The target is a Zn-dependent metallo-hydrolase RNA specificity domain-containing protein: MTRHVVWDRGVSLPGHRLWLDPLVVRSFAFISHAHTDHARRHREALLTPQTLALIHESRRPRGWRMLGYDEPMRRDRATVTLLSAGHMLGSAQLLLEHDGTSLLYTGDIKLRVPGTRKQTHVPKAHVLIVETTYGRPHFRFGDPDATIEAIAMWCRRALDSRVAPVLLCHALGKTEEMMLALAPYGFEFALEKRCVPCAQAYASAGRPLPEWIELDGDARGRVVIAPPAGKDEVRRLGRYRTALVSGWAKDAEFARLFGADTTFDLSDHCDFDELMDVVERSGADQVYTVHGYTEDFARSLRKRGIRASALEATEQLQLAL

The starting design is a 63-residue minibinder: MIEQLNNIIDVVIMFVKEGSDNRKLEIEIYYVGYLLFKEHYKDSPEAQKLIDKRYEEFLKEYQ

Modelled complex:
């Protein structure tokens, strides 16, 4: 029952009448966090209050049950508990326990949370469903706190030279968490217009940010943050310098394509070594991989004697038989 | 070259989907990548066709 995991345009636990981040609208689904590809207008969604507050209005579920971290909820004969995933404000892992068997769904997960010196807790489970966004060995980002320090030094050097430092990164989650990680260095921020609604939402959801203004053609001695779509606003700055902030910067062709002056491998997803560590900490005897490099990571686990399969591929095999 | 282009398009799509709050912003970010592909591969008609095909496929996610 609890070990019965099915892929049907998303993860299903049929024995518990529960969907996990499904790709289409469902009657009752867990939304692990507020990013576009995880939030749908479900009839009823299980989620943290912070995730509900951050979901864009166009994807807000039609109904919800809010659950805090470490607050168990009954689902039929099972117990469901949400735990922090370390990925962004409100992001959650889901632990399901039934008759001595446990299943952990990580959602998007970051073990070493940048700027915090803290590690996300990964509970023990018999079955693990793990994201594999960076599930290939060349995605190794090192210590995220060292990367934050490198970003801070780069920003300081640019400001000292009267050059606007521009950090190119995603508007929701990464921008705000990076601002928080940079706060000890005393920076103020200018946010490109596409970042503004998300920063306001973070504050409204209870996570105050370092001082920021909306970018208006003058950085005013501040660190500028913009998504890649914000290049026109950035080009209006006088002297500026860009850094792409993404784990995808480890892909050399990707980094060259975007042509930023430099890159920083700061990510709100686990790298390959962190993903292996998540599996080890879970102690799971069965692993399913979802999103990203699912088959590659499953193969890496199998080479280490761990029973693992890409969940989407498992569904295709079942249908063909 | 075409296999390499498909791989980098996949990477850009994964990057675009990682961290936005709405589909409109995802399309805007991918469009930046689309323009970069068109410029970078401007001398290859085969690449131009693939870049346009992948862009149309990405946009279908709104349907």
């Amino acid at each position: 029952m609890t070990r019965h995991v099915v892929w049907d345009r998303g993860v299903s636990l049929p024995g518990h009448r529960l969907w996990l981040d499904p790709l289409v609208v469902r009657s009752f689904a867990f939304i692990s966090h507020a990013h576009t590809d995880h939030a749908r207008r479900h009839r009823e969604a299980l989620l943290t209050p912070q995730t509900l507050a951050l979901i864009h209005e166009s994807r807000r579920p039609r109904g919800w049950r809010m659950l805090g971290y470490d607050e168990p909820m009954r689902r039929d004969r099972a117990t469901v508990t949400l735990l922090s995933a370390g990925h962004m404000l409100g992001s959650a892992q889901l632990l399901l326990e039934h008759d001595g068997t446990s299943l952990l769904y990580t959602g998007d997960i970051k073990l070493r949370v940048p700027g915090t010196r803290k590690q996300t807790h990964v509970p023990k489970a018999h079955v693990l469903i793990v994201e594999t966004t960076y599930g290939r060995p060349h995605f190794r980002f090192g210590d995220p706190d060292a990367t934050i320090e490198a970003i801070a030094m780069w920003c300081r050097r640019a400001l000292d030279s009267r050059v606007a430092p521009v950090l190119l990164c995603h508007a929701l989650g990464k921008t705000e968490e990076m601002m928080l990680a940079l706060a000890p260095y005393g920076f103020e921020f200018a946010l490109e217009k596409r970042c503004v609604p998300c920063a306001q939402a973070y504050a409204s959801a209870g996570r105050p940010l370092p001082e920021w203004i909306e970018l208006d053609g003058d950085a005013r001695g501040r660190v500028v943050i913009a998504p890649p779509a914000g290049k026109d606003e950035v080009r209006r700055l006088g002297r500026y310098r860009t850094a792409l902030v993404s784990g995808w910067a480890k892909d050399a062709e990707f980094a060259r394509l975007f042509g930023a002056d430099t890159t920083f491998d700061l990510s709100d997803h686990c790298d390959f070594d962190e993903l292996m560590d998540v599996v080890e900490r879970s102690g799971a005897d069965q692993v399913y991989t979802v999103h990203g490099y699912t088959e590659d990571f499953a193969r890496s686990l199998r080479k280490r004697g761990i029973r693992a399969s890409a969940l989407e591929a498992t569904e295709q095999l079942q249908l063909a038989l | 070259m075409i296999e390499q282009l498909n791989n980098i398009i996949d990477v850009v799509i994964m990057f675009v989907k990682e961290g936005s709050d709405n589909r409109k912003l995802e399309i805007e970010i991918y469009y930046v990548g689309y323009l970069l592909f068109k410029e970078h591969y401007k001398d290859s008609p085969e690449a131009q066709k693939l870049i346009d095909k992948r862009y149309e496929e990405f946009l279908k996610e709104y349907q």

The site has a largely hydrophobic face, formed by target Pro228, Trp248, Phe254, Leu257 and Phe258, beside more polar loops carrying His35, Thr36 and His170. The binder meets it with two helices and their connecting loop. All structures and changes in binding here come from computation, not measurement. Each variant mutates the reference, meaning the best binder design so far, and is compared with it.

What does tryptophan in place of Ile8 do in the first helix?

Result: It is predicted to diminish binding. Binder Ile8 rests against target Glu253 and Phe254, whereas tryptophan keeps only Glu253. The bulky ring may fit this spot less well than a smaller aliphatic chain. Ile8 stays.

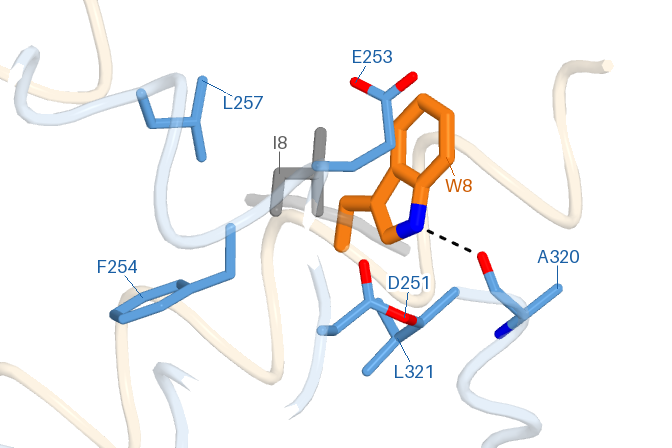
Tryptophan in place of Ile8 near target Glu253 and Phe254, with the old side chain gray, the new one orange and target residues blue. The close-ups each come from a single predicted structure, whose polar contacts are dashed; only those that persist from model to model count as bonds in the text.

How does tyrosine in place of Phe15 fare?

Result: The variant is expected to be a stronger binder and becomes the reference. This first-helix residue keeps its backbone hydrogen bond to target His170 and stays nestled among His170, Pro228, Ser246, Trp248 and Phe254, though it loses Phe258. The hydroxyl may suit the partly polar pocket, but it forms no new hydrogen bond, so the contacts leave the gain unexplained.

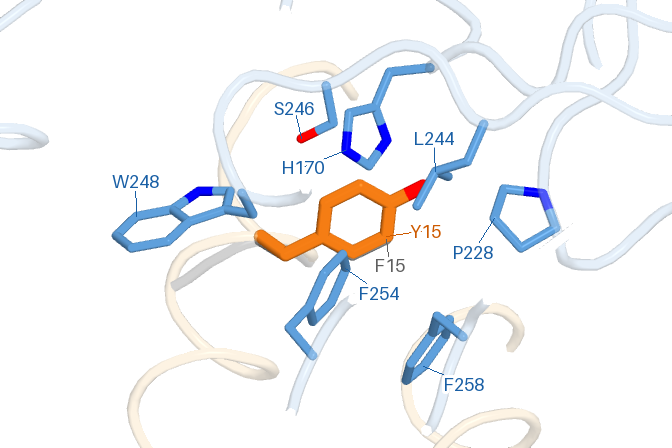
Tyrosine in place of Phe15, among target His170, Pro228, Ser246 and Trp248.

What about methionine in place of Ile8 with tyrosine in place of Asn22?

Result: The pair is expected to reduce affinity and is not kept. In the binder's loop, Tyr22 meets target Thr36 and His56 just as asparagine does. Met8 trades target Phe254 for Leu257, and binder Val11 loses target Asp251. Losing Phe254 echoes the tryptophan variant, though either mutation could be responsible.

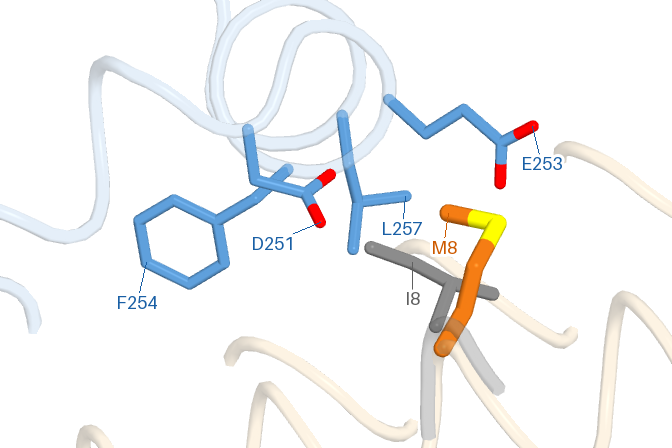
Methionine in place of Ile8, near target Glu253, Phe254 and Leu257.

What happens with alanine in place of Met14, serine in place of Gly19, valine in place of Ser20 and isoleucine in place of Glu28?

Result: The set is predicted to be strongly deleterious, and no reliable complex emerges. In the reference, binder Met14 lies against target Trp248 and Tyr293, binder Gly19 and Ser20 hydrogen-bond to the target's backbone, and binder Glu28 forms a salt bridge with target Arg194. Alanine shortens a hydrophobic chain and isoleucine removes a charge, but their effects cannot be separated from the rest.

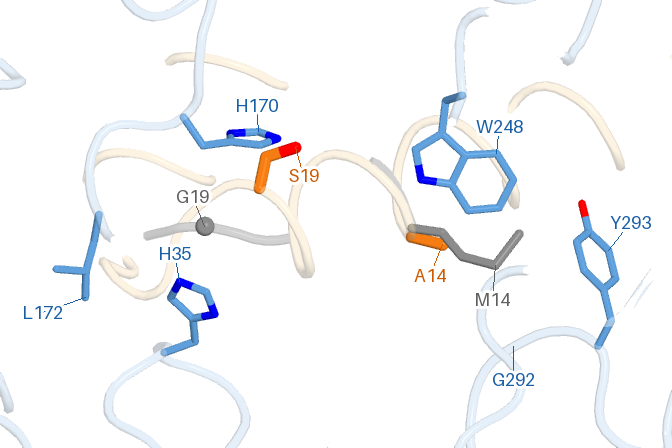
Alanine in place of Met14 and serine in place of Gly19, overlaid on the reference pose near target Leu172, Trp248 and Tyr293.

How do isoleucine in place of Tyr15 and histidine in place of Leu36 affect the design?

Result: They are predicted to diminish binding sharply, leaving the binder's placement uncertain. Isoleucine removes the ring that fills the pocket by target Trp248, while histidine puts a polar group where the second helix touches target Leu257 and Phe258. Either could undermine hydrophobic packing.

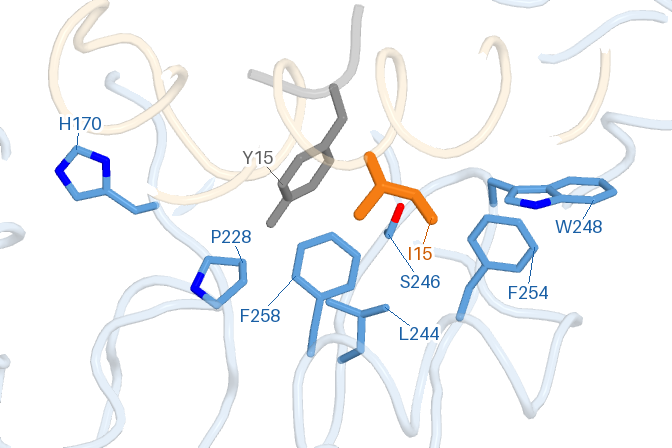
Isoleucine in place of Tyr15, with target His170, Trp248 and Phe254.

What comes of asparagine in place of Val12, arginine in place of Met14, asparagine in place of Asp21 and valine in place of Ile29?

Result: This variant is expected to be a far weaker binder, without a dependable bound structure. In the reference, Val12 touches target Phe254 and Phe258, Asp21 target His56 and Cys198, and Ile29 target Pro228. Polar or charged groups at binder positions 12 and 14 plausibly suit the aromatic surface poorly, though no mutation is isolated.

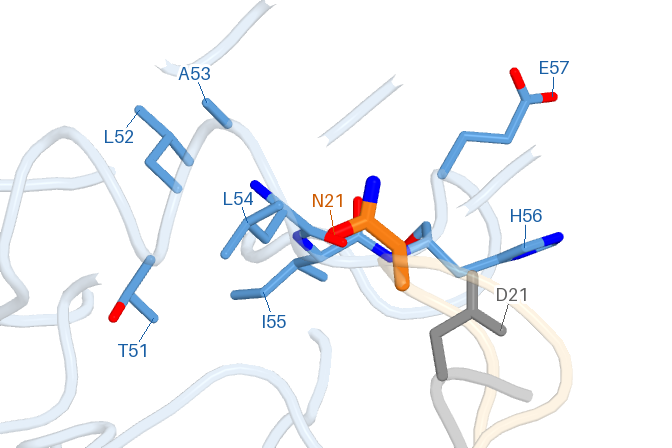
Asparagine in place of Asp21, overlaid on the reference pose near target His56.

What does isoleucine in place of Met14 do alone?

Result: It is expected to reduce affinity greatly, and the complex cannot be modelled with confidence. Both residues are hydrophobic, so shape probably matters. Flexible, unbranched methionine may reach target Trp248 and Tyr293 in a way that isoleucine, branched close to the backbone, cannot.

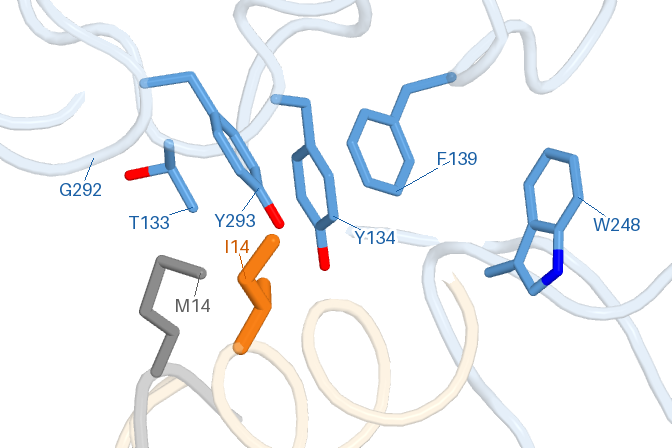
Isoleucine in place of Met14, beside target Trp248 and Tyr293.

What follows from alanine in place of Ser20, histidine in place of Asn22, lysine in place of Arg23 and tyrosine in place of Glu26?

Result: Together they are predicted to be highly deleterious, with no clear binding mode. Binder Ser20, Asn22 and Glu26, in and just after the loop, all hydrogen-bond to target Thr36 in the reference, and the mutations may disturb that network. Lysine also retains the positive charge that binder Arg23 holds near target Arg59.

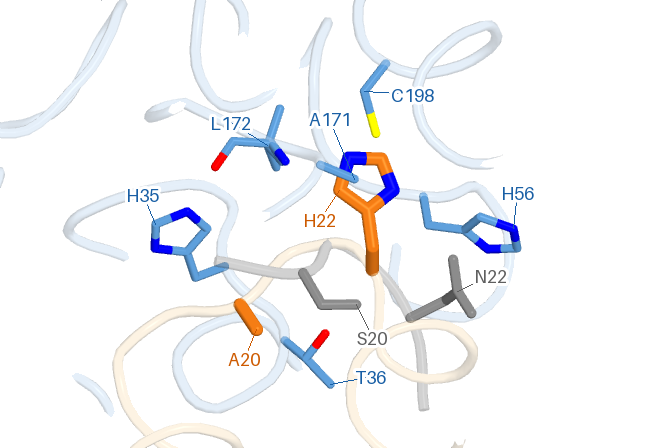
Alanine in place of Ser20 and histidine in place of Asn22, overlaid on the reference pose by target Thr36 and His56.

How does the second helix respond to arginine in place of Gly33, isoleucine in place of Leu36, tyrosine in place of Phe37 and aspartate in place of His40?

Result: The combination is predicted to diminish binding severely, and its position on the target is unresolved. This stretch of the reference faces target Leu257 and Phe258, with binder His40 hydrogen-bonding to target Arg256. New charges against a hydrophobic patch may be costly, although the cause is not isolated.

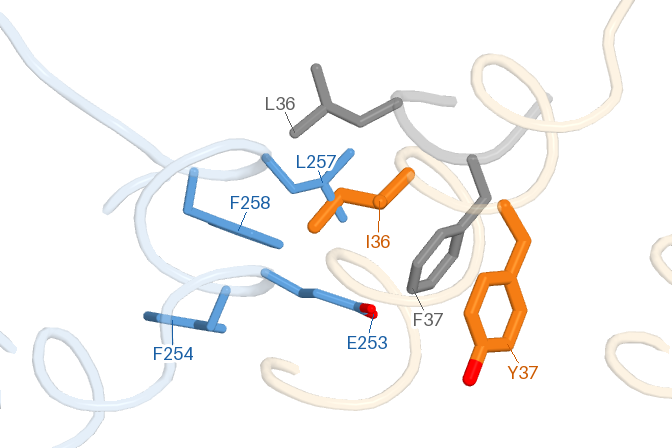
Tyrosine in place of Phe37 and isoleucine in place of Leu36, overlaid on the reference pose by target Leu257 and Phe258.

What about tryptophan in place of Met14, tyrosine in place of Glu18, tryptophan in place of Gly19 and valine in place of Leu36?

Result: The variant is expected to be a much weaker binder and yields no trustworthy complex. In the reference, binder Glu18 hydrogen-bonds to target Tyr134 and Trp248, and through its backbone to target His35. Three large rings may overcrowd this end of the first helix, while valine offers less reach toward target Leu257.

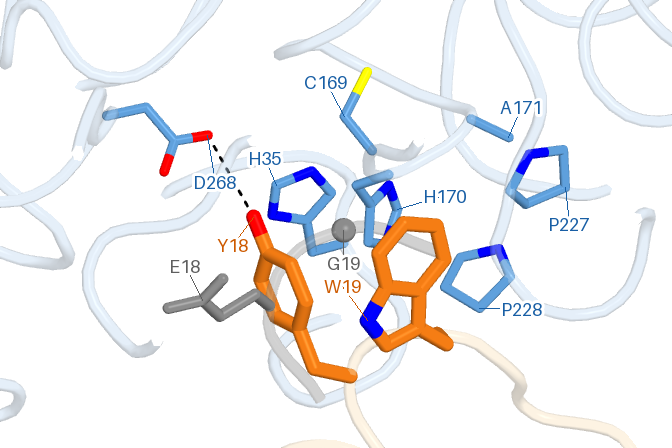
Tyrosine in place of Glu18 and tryptophan in place of Gly19, near target His35, His170 and Ala171.

What is the effect of histidine in place of Lys17 with tyrosine in place of Glu18?

Result: The pair is expected to reduce affinity steeply, with no settled placement. Binder Lys17 only grazes target Asp37, so losing the hydrogen-bonding carboxylate of binder Glu18 seems the likelier cause, though neither mutation is tested alone.

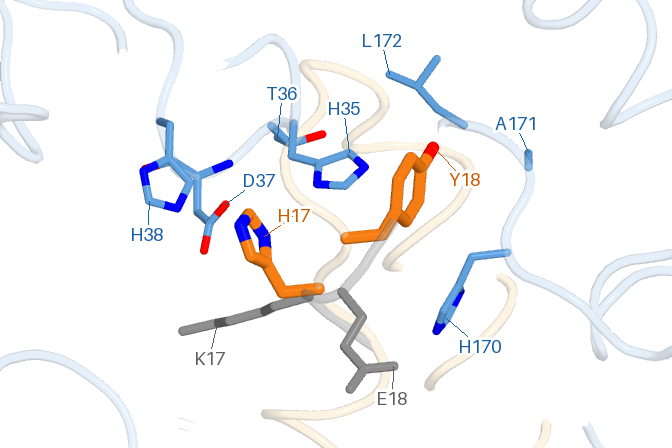
Tyrosine in place of Glu18 and histidine in place of Lys17, overlaid on the reference pose near target His35 and Asp37.

How does phenylalanine in place of Gly19 compare?

Result: It is predicted to be severely deleterious, and no convincing bound arrangement appears. Binder Gly19 comes close enough to target Ala171 and Leu172 for backbone-to-backbone hydrogen bonding. That approach probably leaves no room for a ring.

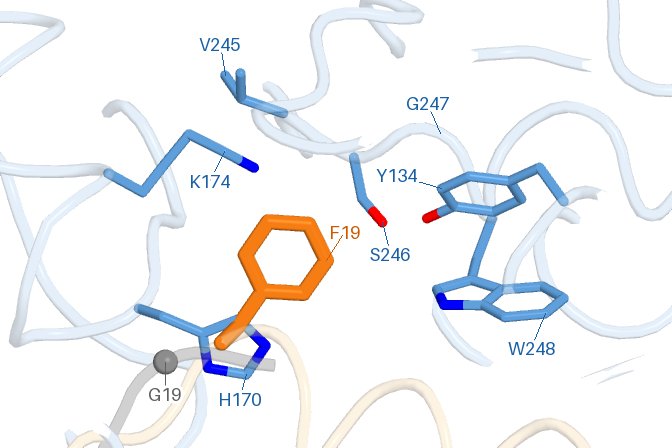
Phenylalanine in place of Gly19, overlaid on the reference pose near target His170 and Trp248.

And threonine in place of Gly19 with valine in place of Glu28?

Result: These are predicted to diminish binding greatly, leaving the complex in doubt. Even threonine may be too large for the approach to target Ala171 and Leu172. Valine also cannot form the salt bridge to target Arg194, so both may contribute.

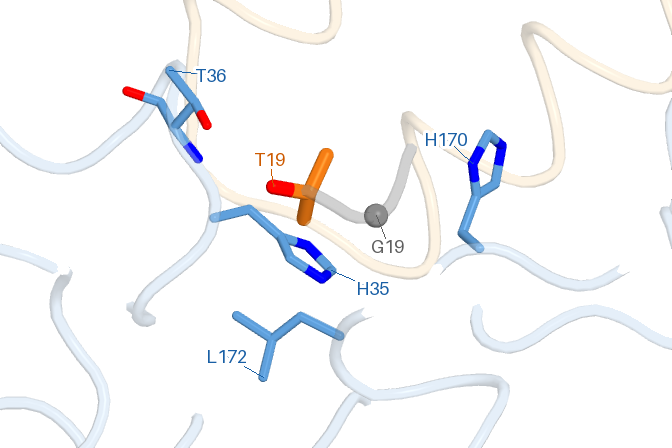
Threonine in place of Gly19, overlaid on the reference pose near target His170 and Leu172.

What happens with glycine in place of Ser20, aspartate in place of Arg23, phenylalanine in place of Gly33 and leucine in place of Phe37?

Result: The set is predicted to boost binding, and all four mutations join Tyr15 in the reference. Binder Asp23 turns a likely repulsion from target Arg59 into a salt bridge. Binder Phe33 lies against target Phe254, Leu257 and Phe258, where glycine scarcely reaches Phe258. Gly20 preserves the backbone bonding to target Thr36, and Leu37 the contact with target Leu257.

Elsewhere, binder Gly19 and Asn22 lose backbone hydrogen bonds to target Leu172 and Thr36, respectively. Better charge pairing and fuller packing plausibly outweigh those losses, but no single mutation can be credited.

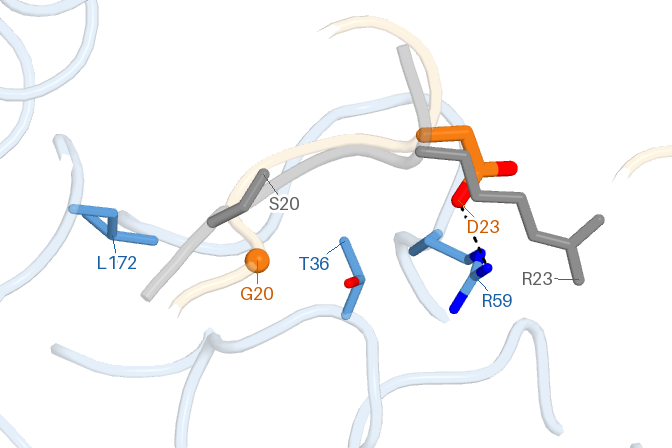
Glycine in place of Ser20 and aspartate in place of Arg23, with target Thr36, Arg59 and Leu172.

What do leucine in place of Ile8 and valine in place of Asp21 do?

Result: They are expected to enhance affinity, and both are kept. Binder Leu8 adds target Leu257 while holding Glu253 and Phe254. Binder Val21 touches target Leu172 and Cys198 as aspartate does, but a nonpolar chain probably suits them better. Binder Phe33 also gains target Pro228, while binder Gly20 loses part of its hydrogen bonding to target Thr36. Either mutation may account for the gain.

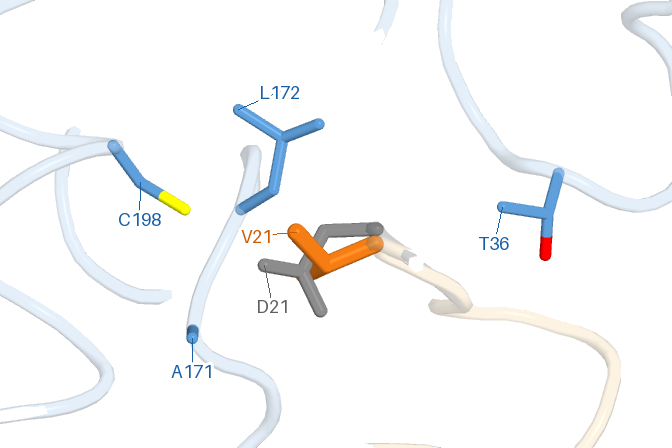
Valine in place of Asp21, beside target Leu172 and Cys198.

The best design overall carries Leu8, Tyr15, Gly20, Val21, Asp23, Phe33 and Leu37, and is expected to be a far stronger binder than the start: MIEQLNNLIDVVIMYVKEGGVNDKLEIEIYYVFYLLLKEHYKDSPEAQKLIDKRYEEFLKEYQ

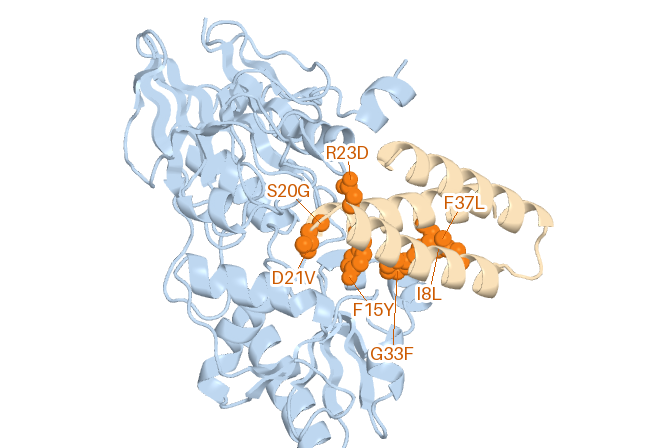
The final complex, with the target pale blue, the binder pale orange and side chains that differ from the start as orange spheres.

The predictions favor well-fitted hydrophobic coverage of the target from Trp248 to Phe258. On the binder, that means tyrosine at 15 and methionine at 14, each supported by a single mutation. Leucine at 8 and 37 and phenylalanine at 33 are supported only in combination. Toward the target's loops, the favored design has glycine at 19 and 20, nonpolar valine at 21, and hydrogen-bonding glutamates at 18 and 26. Acidic residues at binder positions 23 and 28 pair with target Arg59 and Arg194.

The predictions disfavor tryptophan at binder position 8, isoleucine at 14 and bulk at 19. More tentatively, they argue against removing the ring at 15, replacing the glutamate at 18, or setting polar and charged groups against the target's hydrophobic face.